Interviewer: The target is a PadR family transcriptional regulator from Deinococcus: MLNDAEARVLTALREGAALVMHVRQTGRGPYYTLAGRRLSVVTLKGLEGRTLIAREGGGGHTRAAYVLTQAGAAALADWEQRRPPRPLLLP

The starting design is a 90-residue minibinder: GSLNFPIPARLQGRIYGYYDMLQSILRNEAYLKELRGVSRKEFRRWLRRVVRKMKAESKEDREALREFKREAEKVFRRAKRKLEELERSQ

A model of the two together, with the target as the first chain:
Amino acid sequence: MLNDAEARVLTALREGAALVMHVRQTGRGPYYTLAGRRLSVVTLKGLEGRTLIAREGGGGHTRAAYVLTQAGAAALADWEQRRPPRPLLLP
Amino acid sequence: GSLNFPIPARLQGRIYGYYDMLQSILRNEAYLKELRGVSRKEFRRWLRRVVRKMKAESKEDREALREFKREAEKVFRRAKRKLEELERSQ
């Protein structure tokens, strides 16, 4: 079951936004950006733990990209079914 | 329904993201009704924009997106037929 924040992430990924893990040189934990803006670690880990997103293979030492999975696509479509419809064909 | 053509890994989530969204229209009367004023030409224009943003980089990408467009158009036609049936029954 997706919450609204999670659905926004999956929608952005469907539209091609970059979701990137950044490894810090100081040994502190990584941080994450969606389309260049900071994304909550809780939201990221919740999506990853349910395999709705996955790291793209071949990531570099300091960065790794995430992609939407088929399970994530299905979860997003299901979430959309529970929401008021939005126009399909946005200008 | 699942897609029965090869899809490069880089495009799988995006293609299935849109395909699953379109398929969901068939199960939701409110979404079907949103199609009442949408012509085939308008749908194809939207679909072309979606595909362009996926930025095909290889022959395999272009082939997958071509097949995705065909499948998406099939879903649109089914949705329009279902809308007509729904409105006749009401």

Where do they meet?

Designer: The binder's first helix lies against target Arg14 to Gly16 and the target helix carrying Gln70, Ala74 and Gln81, and also reaches target Leu88. Its second and third helices meet target Glu80 and a nonpolar loop containing Pro85 and Leu89. All structures and binding effects here are computed estimates that await experimental confirmation.

Interviewer: Binder Met21 rests on target Leu88, and binder Trp46 on target Leu89. Would the M21K, W46F mutant improve our hit?

Designer: No, it is a large predicted setback, with no reliable placement on the target. A charge beside one leucine and a smaller ring beside the other may both weaken nonpolar contact.

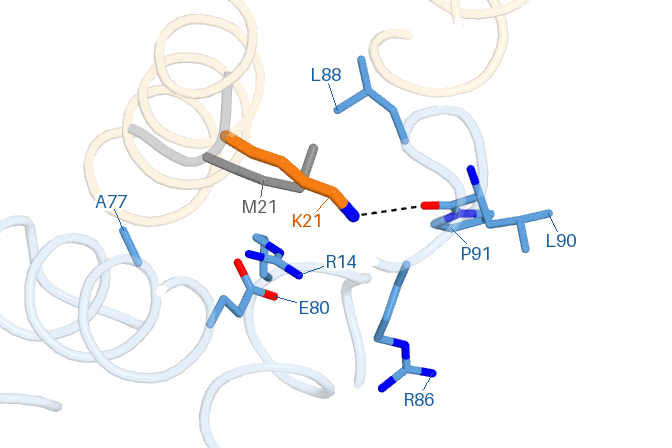
M21K near target Leu88, Leu90 and Pro91, with the old side chain gray, the new one orange and target residues blue. In every panel, a dashed line is a polar contact in that particular model; the description keeps to bonds found in a majority of the models.

Interviewer: Binder Asn28, in a loop, hydrogen-bonds to target Gln81, while Glu34 in helix 2 grazes target Pro85. Will N28L with E34L engage the target more strongly?

Designer: No, far less strongly in the prediction, and the binding geometry becomes uncertain. Leucine's side chain cannot replace the asparagine's hydrogen bond, which may contribute.

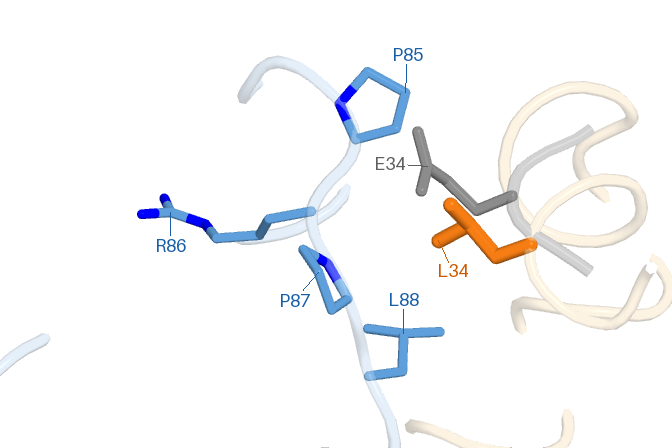
E34L beside target Pro85, Arg86, Pro87 and Leu88.

Interviewer: The binder's Arg14 hydrogen-bonds to the backbone of the target's Arg14 and Glu15. Is R14K deleterious, together with W46Y at the target Leu89 contact?

Designer: Yes, it is predicted to be severely so, leaving no trustworthy complex. Lysine keeps the charge but lacks arginine's branched set of hydrogen-bond donors, and tyrosine offers less surface than tryptophan. Either could matter.

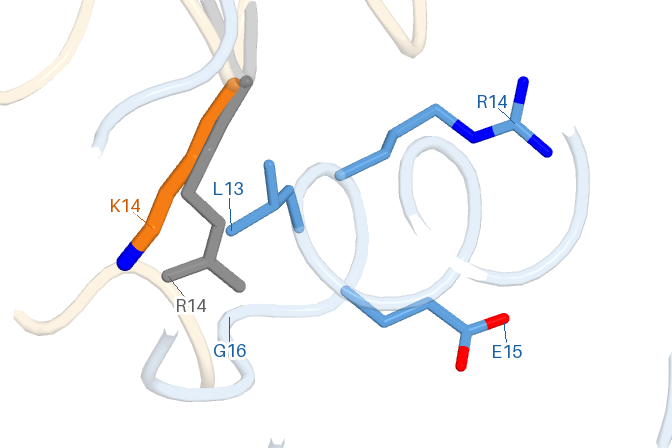
R14K, overlaid on the earlier design's pose, near target Arg14, Glu15 and Gly16.

Interviewer: N28H changes that partner of target Gln81 again, and L35F changes a helix 2 residue with no lasting target contact. Is this a gain in affinity?

Designer: No, predicted affinity drops sharply, and no convincing arrangement emerges. Histidine may fit poorly, or phenylalanine may crowd the binder's own helices.

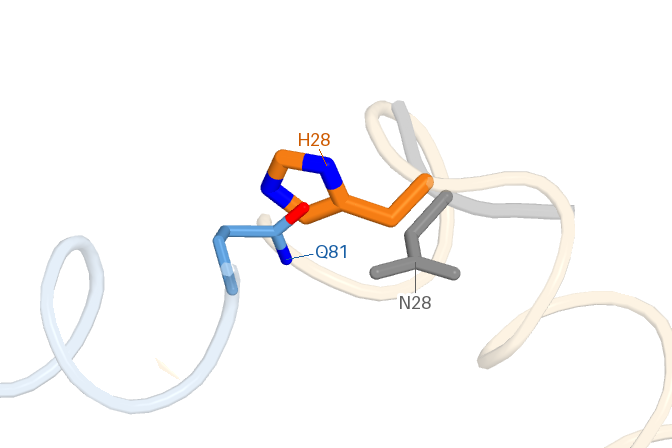
N28H, overlaid on the earlier design's pose, beside target Gln81.

Interviewer: Binder Tyr16 leans on target Gln70, and Glu34 only skims target Pro85. Is Y16N with E34S neutral for binding?

Designer: No, it is computed to be highly detrimental, and the binder's position is unresolved. Losing the ring against target Gln70 is a plausible cause, though the swaps are not separated.

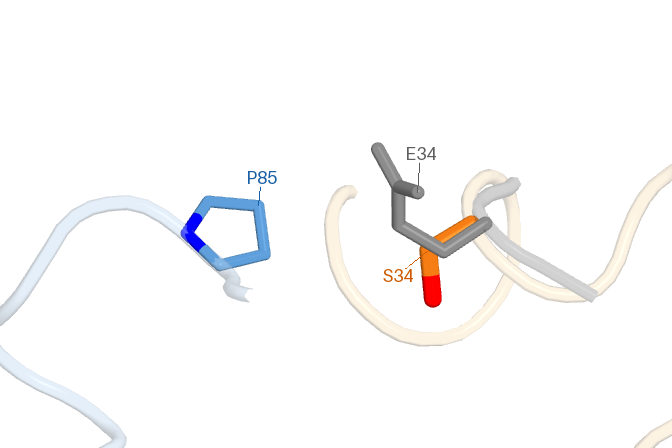
E34S, overlaid on the earlier design's pose, beside target Pro85.

Interviewer: In binder helix 1, Asp20 hydrogen-bonds to the backbone of target Ala74, while Gln23 has no regular partner on the target. Would D20Y with Q23M improve on the start?

Designer: Yes, it is a large predicted improvement, and both swaps carry forward as the current lead. Tyr20 hydrogen-bonds to target Gln70 and lies across it, Ala73 and Ala74. Binder Gln12 also gains a bond to that glutamine. The small alanines probably leave a shelf that suits a ring. Met23 stays clear of the target, although an indirect contribution is possible.

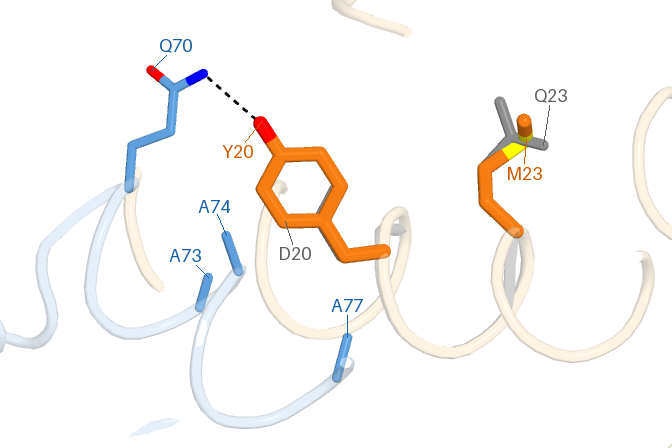
D20Y and Q23M with target Gln70, Ala73, Ala74 and Ala77.

Interviewer: Besides Tyr20 on that shelf, this lead has Tyr31 bonded to the backbone of target Glu80, Trp46 bonded to that of target Leu89, and Leu35 out of contact. Will Y20E, Y31K, L35V and W46F strengthen engagement?

Designer: No, modelled binding is much weaker. Glu20 keeps the tyrosine's partners, but Lys31 and Phe46 lose the backbone bonds, and Val35 merely brushes target Leu88. Binder Gln12 also loses its bond. These losses together may outweigh a new bond from binder Tyr18 to target Glu15.

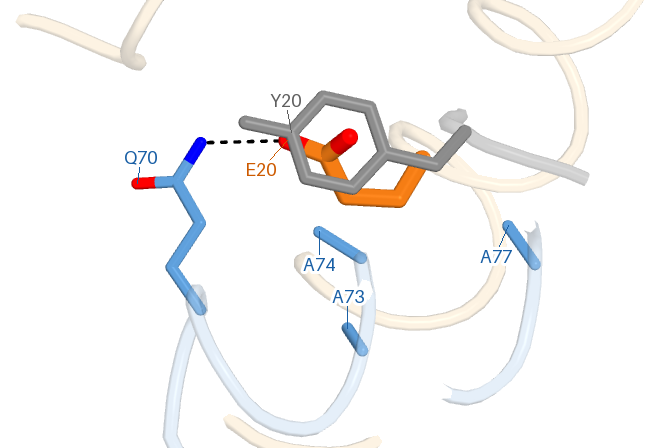
Y20E against target Gln70, Ala73, Ala74 and Ala77.

Interviewer: Binder Arg14 holds the target backbone at Arg14 and Glu15, and binder Arg27 bonds to target Gln81. Is R14E with R27Y deleterious?

Designer: Yes, strongly, according to the prediction, which cannot place the binder with confidence. Glutamate cannot donate arginine's hydrogen bonds and might be repelled by target Glu15. Tyrosine may also disturb the contact with target Gln81.

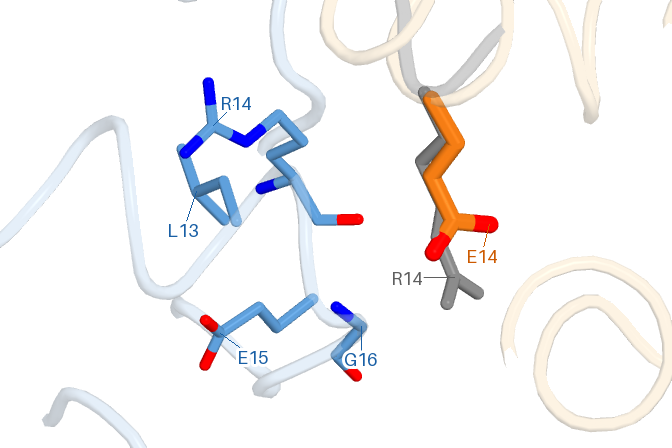
R14E, overlaid on the earlier design's pose, near target Arg14, Glu15 and Gly16.

Interviewer: Binder Tyr31 sits against target Glu80 and Pro85, while Phe43 in helix 3 has no persistent contact in this lead. Does Y31I with F43V gain affinity?

Designer: No, it reduces predicted affinity. Ile31 touches target Leu88 instead, and Val43 remains off the target. Isoleucine has no side-chain donor for the backbone of target Glu80, a likely part of the cost.

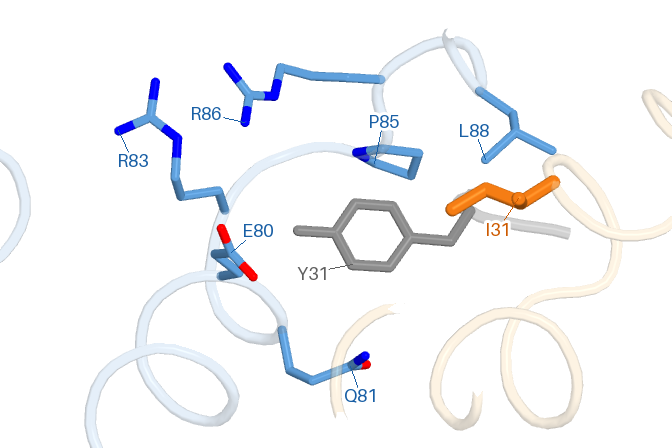
Y31I among target Glu80, Pro85 and Leu88.

Interviewer: Binder Arg27 and Asn28 both bond to target Gln81, Glu34 rests on target Pro85, and Trp46 spans target Leu89 to Pro91. Are R27T, N28S, E34V and W46T neutral together?

Designer: No, they are predicted to be detrimental. Both bonds to target Gln81 disappear, Val34 just reaches target Pro87, and Thr46 keeps only target Leu89, without the hydrogen bond. The shorter side chains seem to lack the reach.

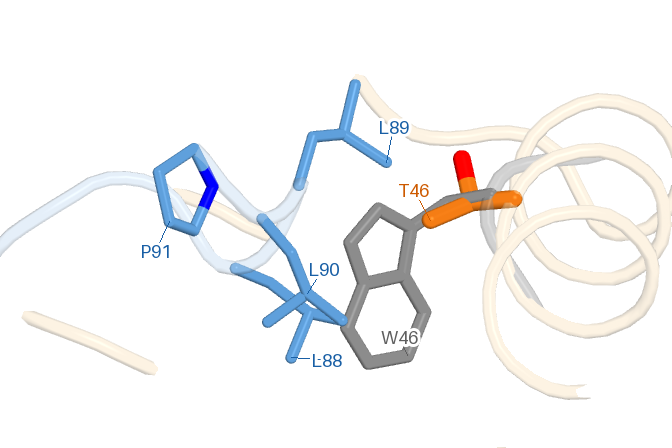
W46T beside target Leu88, Leu89, Leu90 and Pro91.

Interviewer: Binder Gln12 bonds to target Gln70, Tyr18 lies on target Arg14, and Tyr31 and Trp46 hold the target backbone at Glu80 and Leu89. Would Q12R, Y18D, Y31N and W46K give a better lead?

Designer: No, that is a major computed setback, with no dependable binding mode. Removing aromatic rings along the interface probably strips away too much contact surface, but no single swap can be blamed.

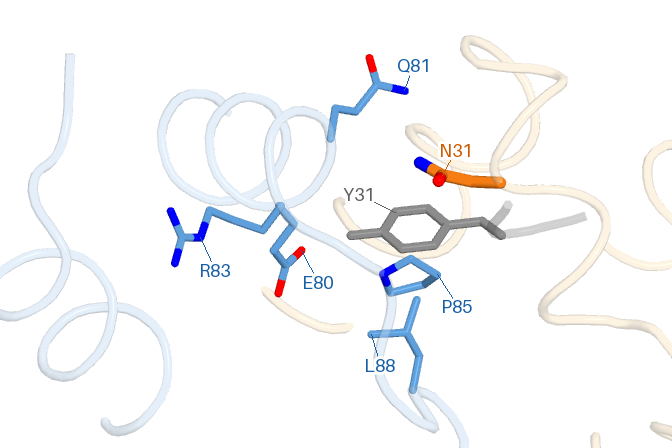
Y31N, overlaid on the earlier design's pose, near target Glu80, Arg83 and Pro85.

Interviewer: In binder helix 1, Gly13 lightly touches target Leu68, Thr69 and Ala73, and Gly17 skims target Arg14 and Ala73. Will G13Y with G17V engage more strongly?

Designer: No, binding is expected to be far weaker, and the complex is poorly defined. The glycines probably let the helix approach closely, so bulk at one or both would push it away. Light contact need not mean spare room.

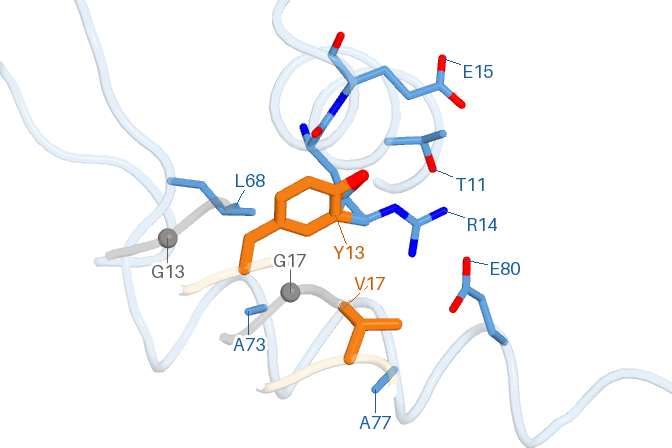
G13Y and G17V near target Arg14, Leu68 and Ala73.

Interviewer: Binder Tyr16 and Tyr20 both meet target Gln70, with Tyr20 also covering the alanine shelf. Is Y16F with Y20R deleterious?

Designer: Yes, the predicted loss is large, and the new contacts are too uncertain to read. Flexible, charged arginine may suit the shelf poorly, although the hydroxyl lost from binder position 16 could matter too.

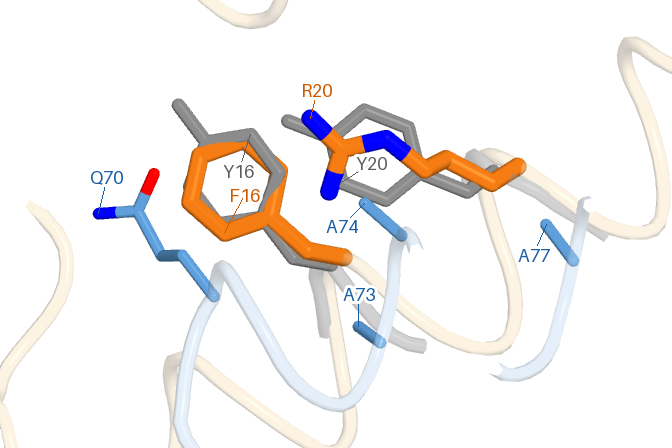
Y20R and Y16F with target Gln70, Ala73, Ala74 and Ala77.

Interviewer: Binder Tyr31 bonds to the backbone of target Glu80 and, like Glu34, touches target Pro85. Asp61 and Val75, in binder helix 4, are off the interface. Do Y31R, E34S, D61E and V75L gain affinity?

Designer: Yes, predicted affinity improves, and all four swaps enter the current lead. Arg31 bonds to the target backbone at both Glu80 and Arg83 while still touching Pro85. The other three make no stable target contact. Binder Tyr20 gains target Ala77 and binder Leu22 gains target Leu88, though Trp46 loses its backbone bond. Arginine plausibly suits the exposed carbonyls where the target helix ends, but its contribution is not isolated.

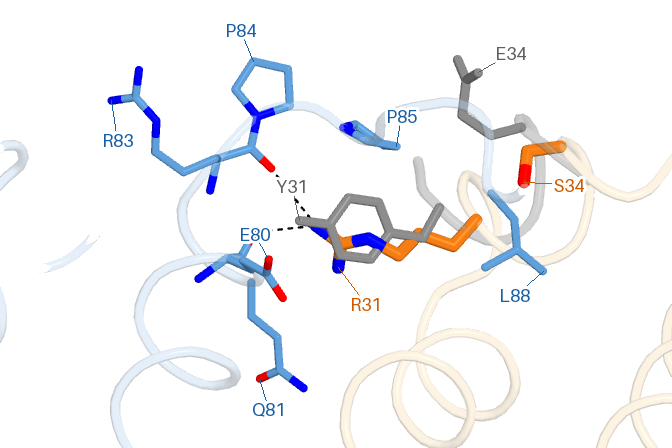
Y31R and E34S near target Glu80, Arg83 and Pro85.

Interviewer: Binder Gln12 and Tyr16 contact target Gln70, Ser24 grazes target Gln81, and Arg31 makes that backbone bridge. Is the Q12H, Y16H, S24T, R31N mutant neutral?

Designer: No, it is modelled as very detrimental. Both histidines touch target Gln70, Thr24 settles against target Gln81, and Asn31 keeps target Pro85. However, the hydrogen bonds from binder positions 12 and 31 vanish, suggesting that contact alone cannot replace them.

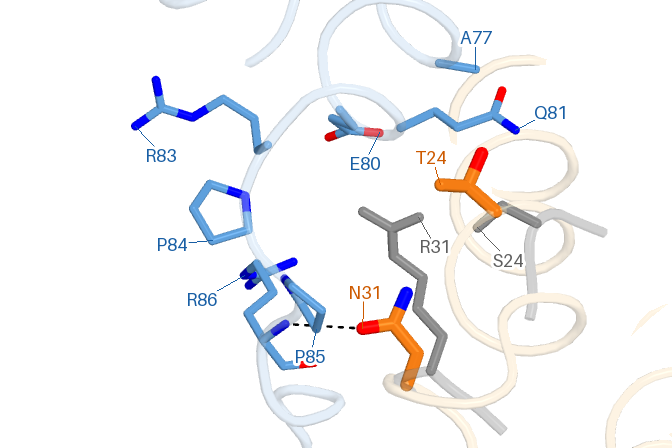
R31N and S24T near target Glu80, Gln81, Arg83 and Pro85.

Interviewer: Binder Arg31 bridges target Glu80 and Arg83, and Trp46 now covers target Leu88 and Leu89. Will R31L with W46K tighten binding?

Designer: No, predicted binding weakens. Leu31 retains target Pro85 without the bridge, and Lys46 only brushes target Leu90 and Pro91. Binder Leu22, Ile25 and Val38 also lose their hold on the target leucines, so the nonpolar cluster appears to loosen.

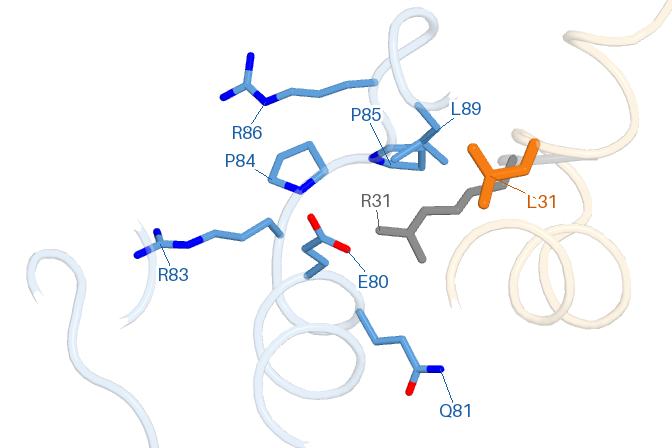
R31L near target Glu80, Arg83 and Pro85.

Interviewer: Binder Tyr20 covers the alanine shelf, Ile25 rests on target Leu88, and Leu35 and Glu42 graze target Leu88 and Leu89 respectively. Are Y20E, I25L, L35I and E42D deleterious?

Designer: Yes, heavily so in the prediction. Glu20 still bonds to target Gln70 but misses Ala77, Leu25 keeps its contact, and Ile35 and Asp42 fall out of touch. The backbone bond between binder Gly13 and target Leu68 is lost too. Both mutants containing Y20E fare badly, hinting that the ring matters, though each includes other swaps.

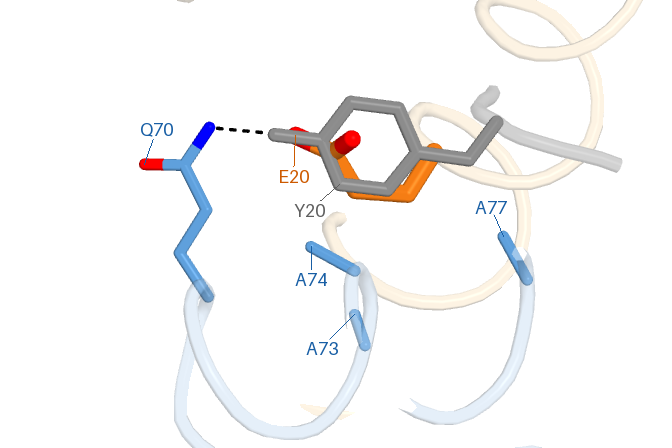
Y20E beside target Gln70, Ala73, Ala74 and Ala77.

Interviewer: Binder Tyr18 lies on target Arg14, Arg31 makes its bridge, Leu35 skims target Leu88, and Trp46 covers target Leu88 and Leu89. Would Y18I, R31A, L35I and W46F improve our hit?

Designer: No, they are a predicted setback. Ile18 and Ile35 make only glancing contact, Ala31 loses its hold, and Phe46 shifts to target Leu90 and Pro91. The missing bridge and thinner coverage of target Leu88 and Leu89 probably both contribute.

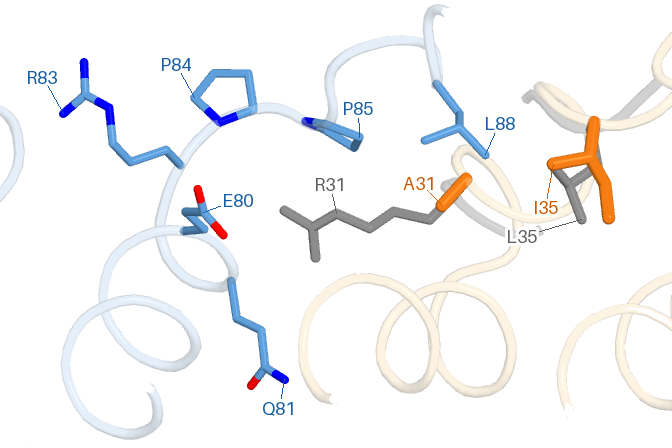
R31A and L35I near target Glu80, Arg83, Pro85 and Leu88.

Interviewer: Which design comes out best overall?

Designer: The one carrying D20Y, Q23M, Y31R, E34S, D61E and V75L. Its modelled interface is confident, and it is predicted to bind far better than the start: GSLNFPIPARLQGRIYGYYYMLMSILRNEARLKSLRGVSRKEFRRWLRRVVRKMKAESKEEREALREFKREAEKLFRRAKRKLEELERSQ

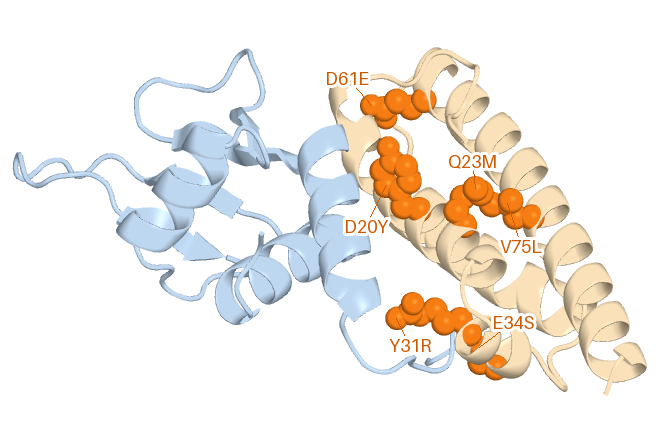
The final complex, with the target pale blue, the binder pale orange and side chains that differ from the start as orange spheres.

Interviewer: What does this target want from a binder?

Designer: Along binder helix 1, the predictions favor tyrosine at 20, covering target Ala73, Ala74 and Ala77 while bonding to Gln70. Binder Gln12 and Tyr16 support that same glutamine. They also favor glycines at 13 and 17 for a close approach, with arginine at 14 and tyrosine at 18 against target Arg14.

Further along, they favor a long hydrogen-bond donor at binder position 31, with arginine reaching the backbone of target Glu80 and Arg83. Target Leu88 and Leu89 are best covered by a nonpolar cluster of binder Leu22, Ile25, Val38, Phe43 and Trp46.

The predictions argue against bulk at the binder's two helix 1 glycines, charge at 20 or 21, short or nonpolar residues at 31, and replacing its Arg14 or Trp46. Every mutant combines swaps, so each of these preferences remains an inference.